Biochemist: A glutamate on a strand stands out at this site, touched by side chains from two binder helices. The target is a YbaK/prolyl-tRNA synthetase associated domain-containing protein from Actinoplanes.

Its sequence is: MESHVHARLFEMLDQSRVEYRLIHHSPGSTTEEASHFRGHPPADAAKSIVLRVRASKKESRFLLAVVPGDRRVDFRRIRTLFSAVDVSFAPLPVAEQLAGSPSGTFMPFTFHPDLDLVVDAGLMDRSEIFFNVGLADRSIAMKPAAYLSLSTPEIAEIAAG

The starting design, a 71-residue minibinder, is: MVSFKERRKARKVFRKAFRKYLKARKNKKAKKALKKVKKKFKKELKKFKKKQIKKFLLRQYGLYMSVVKKN

Backbone model:
Amino acid sequence: MESHVHARLFEMLDQSRVEYRLIHHSPGSTTEEASHFRGHPPADAAKSIVLRVRASKKESRFLLAVVPGDRRVDFRRIRTLFSAVDVSFAPLPVAEQLAGSPSGTFMPFTFHPDLDLVVDAGLMDRSEIFFNVGLADRSIAMKPAAYLSLSTPEIAEIAAG
Amino acid sequence: MVSFKERRKARKVFRKAFRKYLKARKNKKAKKALKKVKKKFKKELKKFKKKQIKKFLLRQYGLYMSVVKKN
């Protein structure tokens, strides 16, 4: 199944001329499986998770949180960063609508105006980062510098230790 | 601390500065161009009243530069 955000990402890649490697692989149901199929440790995976962050009873925002594949998001750190009263996983249908692709295929990029992007600082220390690009059997490897030039995320310490 | 709205506005300022940095880095007179971009970024920082936003933006700038200069 072709993802609309997959096409949008590749238009951006073509225009930017950043260096990357396209990887065709078997679908993985977990980050560990996908990392195995792509040939790298889970620590090099950029795992994308959609969170709901409530600033008040009437105000909430959605956040695409990106952490190393062998780490979990630290909800306490997210709460502190955004001065939030609550942080939770976005419901799956909402997450897929905002991300523009099925769960398990989320890319660490946002094209939806209501989805903000925060990336864990630990990913910036990797030689390359690996992630699905809106399809279960397609991924990219790229250097953190190339990723930053395209995605321009907020960088913070958001992974659990 | 920093609200979603304030954070989003700050990120827009940072993104514009970083795009200018990338363009200046490609310039044959890169040293002068990079100094101009840094000066403009610092000028935009002064428009924010909260010290926490200025500190946030300077930290983002430092983190980005450490990553992109390795390449």

How do they fit together?

Structural biologist: Every structure and outcome here is computed, from predicted complexes judged at their interface, and none is measured. That glutamate is target E154. From binder helix 1, R7 and R11 form salt bridges with it, while F4 rests against target V53, A55, R61 and F82. From helix 3, F56 and Q60 touch E154, Q60 and Y64 hydrogen-bond to the backbone on either side of it, and V67 covers a nonpolar patch around target L148. All mutations are in the binder, and any number above 71 belongs to the target.

Biochemist: What does the first step, M1Y/R7M/V68F, do?

Structural biologist: It is disfavored by the calculation. Binder R7 lies against target L81 and F82, bonds to the L81 backbone and pairs with E154; methionine keeps none of this. F68 gains contact with target A145 and L148, but Y1 leaves S83, and binder R11 loses its bridge to D116. Losing the arginine is a plausible cause, though it is not tested alone.

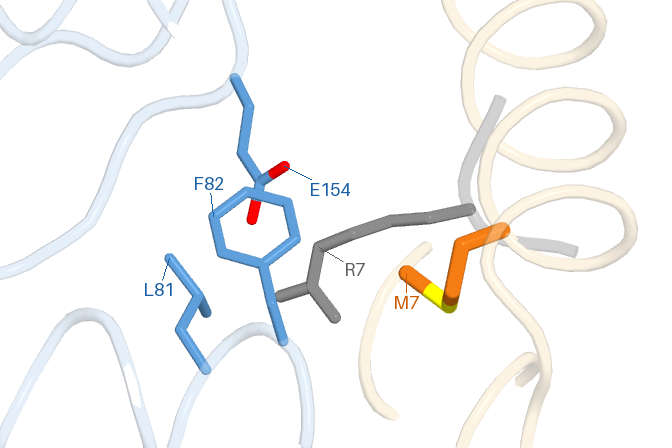
R7M beside target L81, F82 and E154, with the old side chain gray, the new one orange and target residues blue. Only one of the repeated predictions is pictured each time, with dashes for its possible hydrogen bonds; the text follows the consensus of the predictions, so the two can differ.

Biochemist: And A33K/Q60Y/N71Q?

Structural biologist: The calculation disfavors it too, so the start remains the parent, our best design so far. Y60 touches target E154 and I155 but lacks the glutamine's hydrogen bond to the I155 backbone, which may be the cost. Q71 adds contact with target P144, and position 33 stays off the interface.

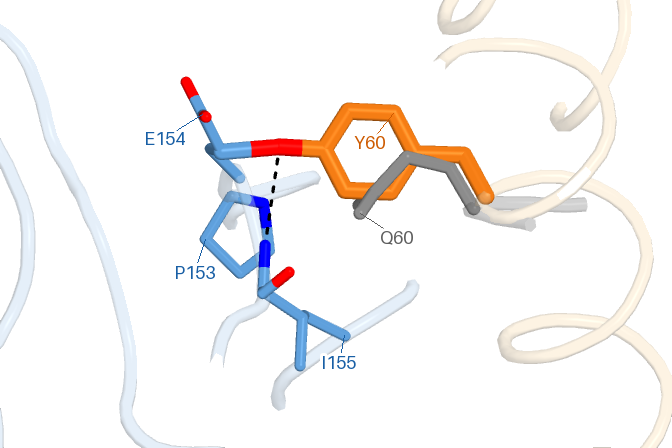
Q60Y next to target P153, E154 and I155.

Biochemist: How does M1H/R7K/Y64M/N71V fare?

Structural biologist: It is strongly disfavored. The binder cannot be placed reliably, so the new contacts are unknown. In the parent, R7 and Y64 hydrogen-bond to the target backbone at L81 and P153. Lysine has fewer donor groups than arginine and the methionine side chain has none, so two anchors may weaken together.

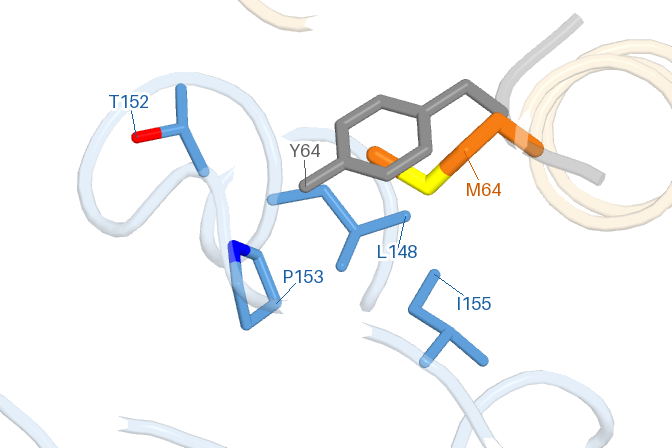
Y64M with target L148, T152, P153 and I155.

Biochemist: What about F56Y/Y64H/N71Q?

Structural biologist: This step is favored by the calculation and becomes the parent. Y56 still lies against target E154, and its hydroxyl adds a hydrogen bond to it. The smaller H64 keeps the bond to the P153 backbone and the contacts with L148 and I155, while Q71 reaches target K143. Binder R11 loses its bridge to E154. The new donor at 56 may compensate, but the credit belongs to the set.

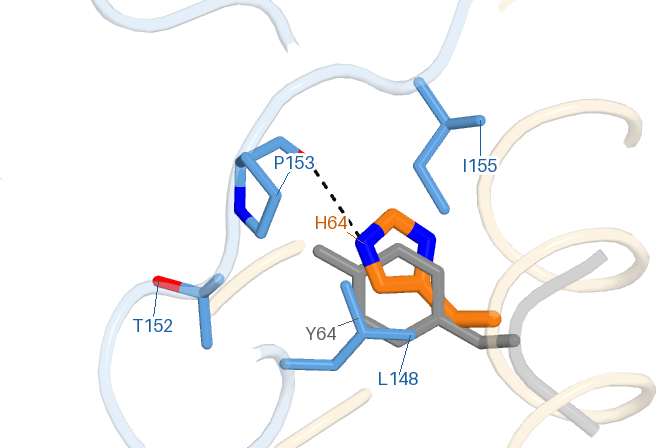
Y64H among target L148, T152, P153 and I155.

Biochemist: From there, what comes of K49P/Y56W/M65V?

Structural biologist: The calculation favors it, and all three carry forward. W56 both touches and hydrogen-bonds to target E154, as the tyrosine does, now using an indole NH. Positions 49 and 65 have no lasting target contact before or after, so the contacts do not explain the gain.

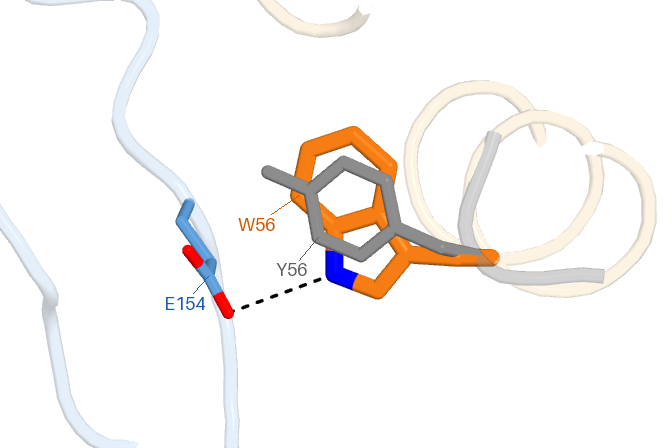
Y56W against target E154.

Biochemist: How is R7D/R19L/Q60N/Q71L judged?

Structural biologist: It is heavily disfavored, with no trustworthy docking. Aspartate at 7 would put a negative charge where arginine pairs with target E154, and asparagine at 60 may be too short to reach the I155 backbone. Leucine also cannot replace the bond that the parent's Q71 makes to the target A145 backbone. Any of these could contribute.

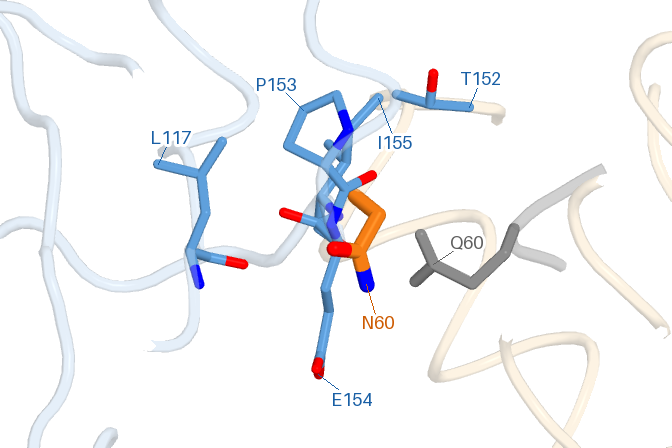
Q60N laid onto the parent's pose, near target L117, T152, P153, E154 and I155.

Biochemist: And R15K/L22V/K38T?

Structural biologist: That one is disfavored by the calculation. K15 still touches target T152, V22 still touches target S149, and position 38 remains out of contact. With the same partners on both sides of the change, the cause is unclear.

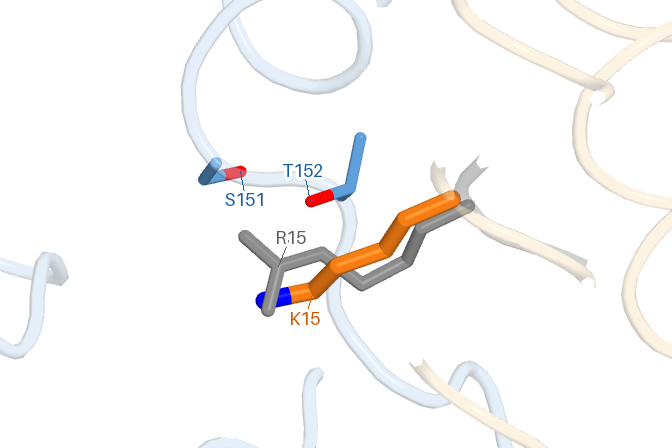
R15K beside target S151 and T152.

Biochemist: What happens with F18Y/L63D/H64F/V67E?

Structural biologist: The calculation disfavors it by a wide margin and finds no dependable arrangement. In the parent, L63 covers target I155, and V67 covers M124, P144, A145 and L148. Carboxylates would probably pay dearly for shedding water against such nonpolar surfaces. F64 also lacks a donor for the target P153 backbone.

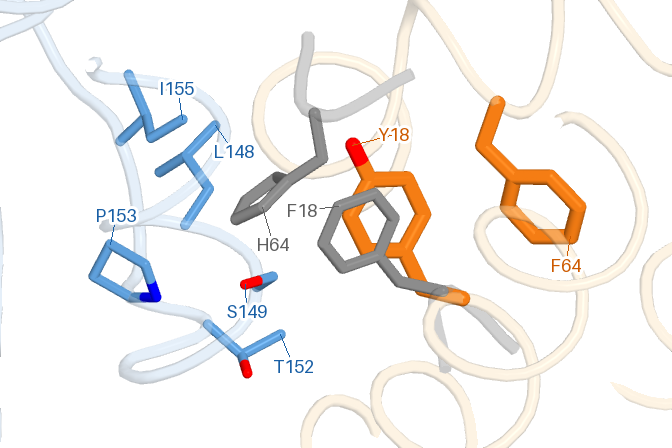
F18Y/H64F laid onto the parent's pose, with target L148, S149, T152, P153 and I155.

Biochemist: Where does M1W/R8M/F14Y/F18E land?

Structural biologist: It is strongly disfavored. There are gains: W1 lies on target F82 and S83, and Y14 bonds to the backbone of P153 and E154. But M8 gives up the arginine's salt bridge to target D116 and its bond to the P113 backbone, while E18 loses T152 and sets a charge against L148. Those costs seem to outweigh the added contacts.

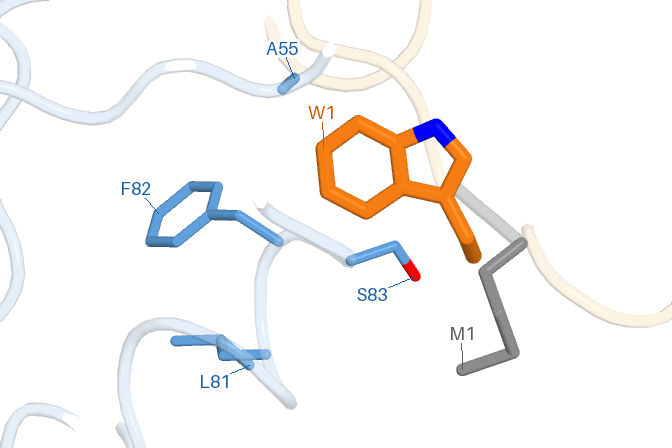
M1W near target A55, L81, F82 and S83.

Biochemist: What of S3T/L45V/Q52D/I53V?

Structural biologist: It is favored by the calculation, so all four join the parent. None of these binder positions holds a target contact before or after, and elsewhere V67 and Q71 each lose an interaction with target A145. An effect on the binder's own fold is possible, but the contacts offer no explanation.

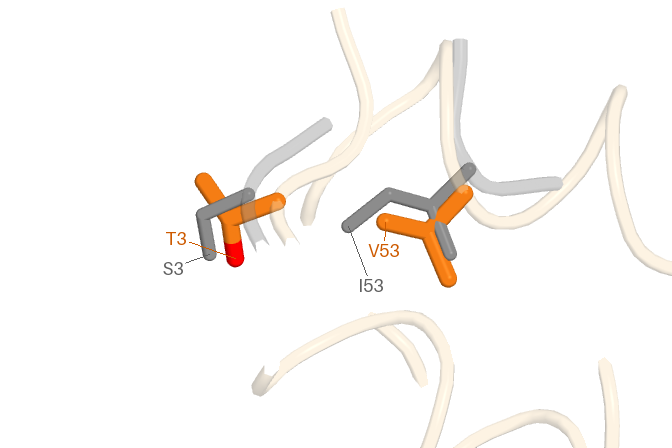
S3T/I53V in the binder, with no target residue near enough to draw.

Biochemist: How about M1K/R15K/D52E/H64K?

Structural biologist: The calculation sharply disfavors it. The binder shifts on the target, and none of the three lysines finds a stable partner. Gone are M1's contact with target S83, R15's bond to T152, and H64's hold on L148, P153 and I155. A flexible, charged chain may be a poor substitute for the ring at 64, though the shift makes blame hard to assign.

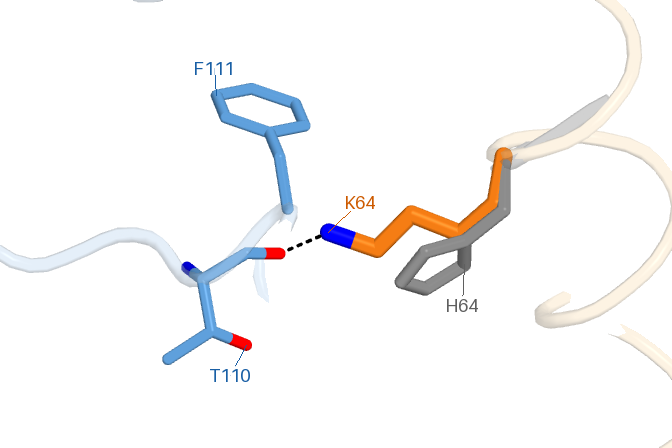
H64K with the old binder laid onto the new pose, near target T110 and F111.

Biochemist: And the step K9E/R15A/R19G?

Structural biologist: It is neither favored nor disfavored, and the parent stays. A15 touches target T152 without the hydrogen bond, G19 loses a glancing contact, and position 9 has none. Binder R11 trades its D116 bridge for bonds to the target backbone at S151 and T152, perhaps making up the difference. Arginine at 15 appears dispensable in this setting.

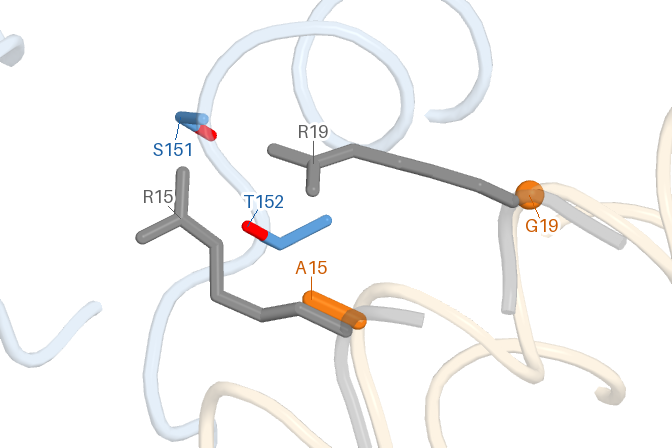
R15A/R19G alongside target S151 and T152.

Biochemist: What does K26Q/K35R/L57I give?

Structural biologist: The calculation rates it about level with the parent, so it is not kept. All three positions lie off the interface. Binder R19, V67 and Q71 pick up interactions with target T152 or A145, to no evident benefit.

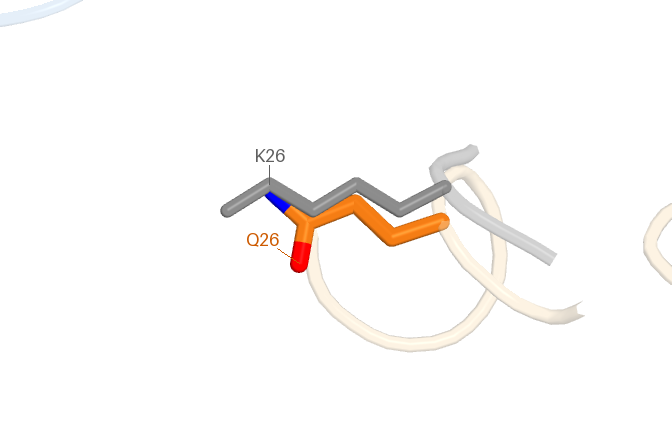
K26Q, with no target residue close enough to show.

Biochemist: How does M1E/Q60E/V68I/K70D come out?

Structural biologist: Strongly disfavored, and without a reliable complex to inspect. Glutamate has nearly the shape of Q60 but lacks its amide donor, and would sit against the negative target E154. D70 would likewise lie near target D125. Charge repulsion is a reasonable inference.

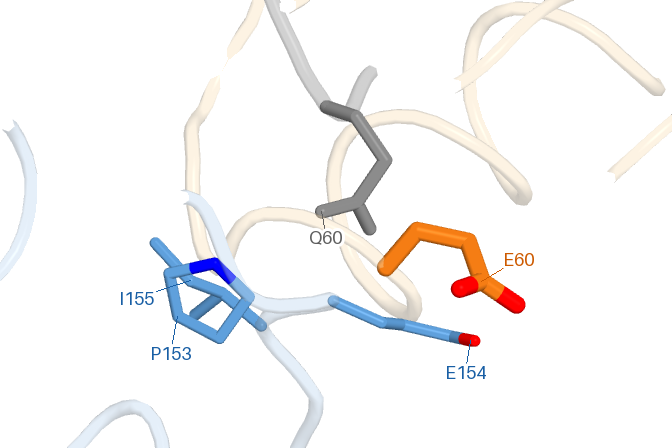
Q60E laid onto the parent's pose, beside target P153, E154 and I155.

Biochemist: What is the result for F4I/R8N/Q60I?

Structural biologist: This too is heavily disfavored by the calculation, which leaves the binder's placement uncertain. Three attachments change at once: F4 on target V53, R61 and F82, R8 on D116 and P113, and Q60 on the I155 backbone. The replacements remove a ring, a charge and a hydrogen-bonding amide, and their effects cannot be separated.

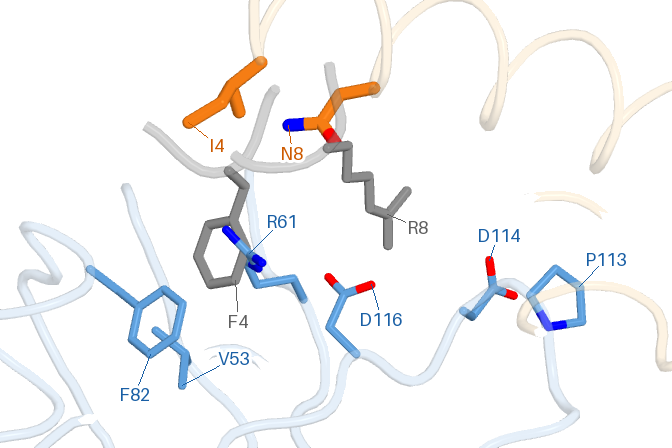
F4I/R8N laid onto the parent's pose, with target V53, R61, F82, P113, D114 and D116.

Biochemist: And L63E/H64F/V67A/K70R?

Structural biologist: The calculation strongly disfavors it. F64 keeps target L148 but loses I155 and P153, including the backbone bond. A67 reaches only M124, letting go of P144 and L148, and E63 puts a charge on I155. R70 gains a salt bridge with target D125, apparently too little to offset the losses along helix 3.

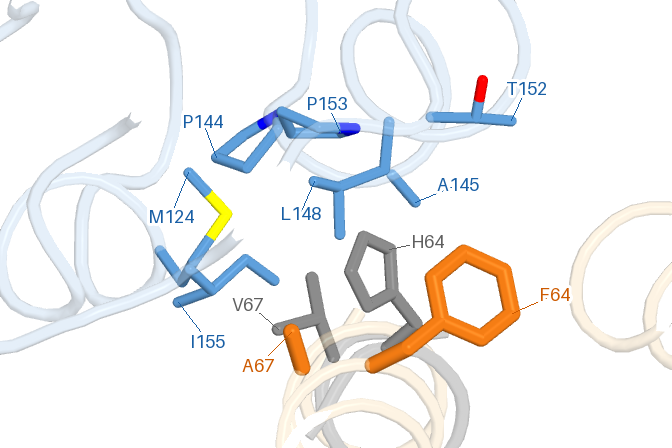
H64F/V67A facing target M124, P144, A145, L148, T152, P153 and I155.

Biochemist: What does R19G/K35R/K40D do?

Structural biologist: The calculation has no real preference, and the parent stands. G19 gives up a marginal contact with target T152, and positions 35 and 40 make none. Binder R15 loses its hydrogen bond to T152, again suggesting that this bond matters little.

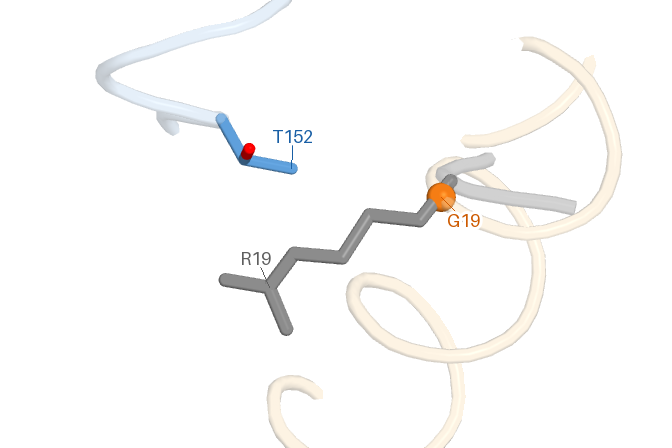
R19G near target T152.

Biochemist: Which design is best overall?

Structural biologist: The one carrying S3T/L45V/K49P/Q52D/I53V/F56W/Y64H/M65V/N71Q. It is strongly favored over the start, and its interface is predicted with confidence.

Its sequence is: MVTFKERRKARKVFRKAFRKYLKARKNKKAKKALKKVKKKFKKEVKKFPKKDVKKWLLRQYGLHVSVVKKQ

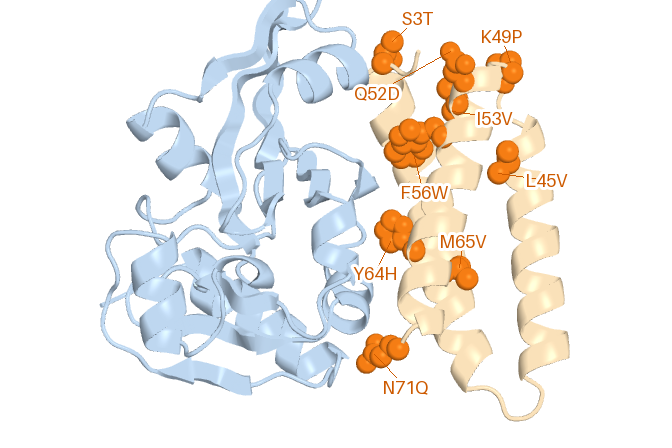
The whole final complex, target pale blue and binder pale orange, with side chains that differ from the start as orange spheres.

Biochemist: So what does this target want from a binder?

Structural biologist: The mutations come in groups, so individual roles are inferred. The predictions favor surrounding target E154 with hydrogen-bond donors: arginine at binder position 7, and tryptophan or tyrosine at 56. They favor bonding to the neighboring backbone through glutamine at 60 and a donor-bearing ring at 64, histidine in the best design. Nonpolar binder residues cover the flanks, with F4 on target F82, F18 and V67 around L148, and L63 on I155, while binder R8 and R11 pair with target D116.

Binder positions 19 and 35 look tolerant, and some favored mutations lie outside the interface. The predictions go against sets that put acids at 7, 18, 60, 63 or 67, shrink V67, or give up the backbone bonds from 7, 8, 60 or 64, even when new contacts appear elsewhere.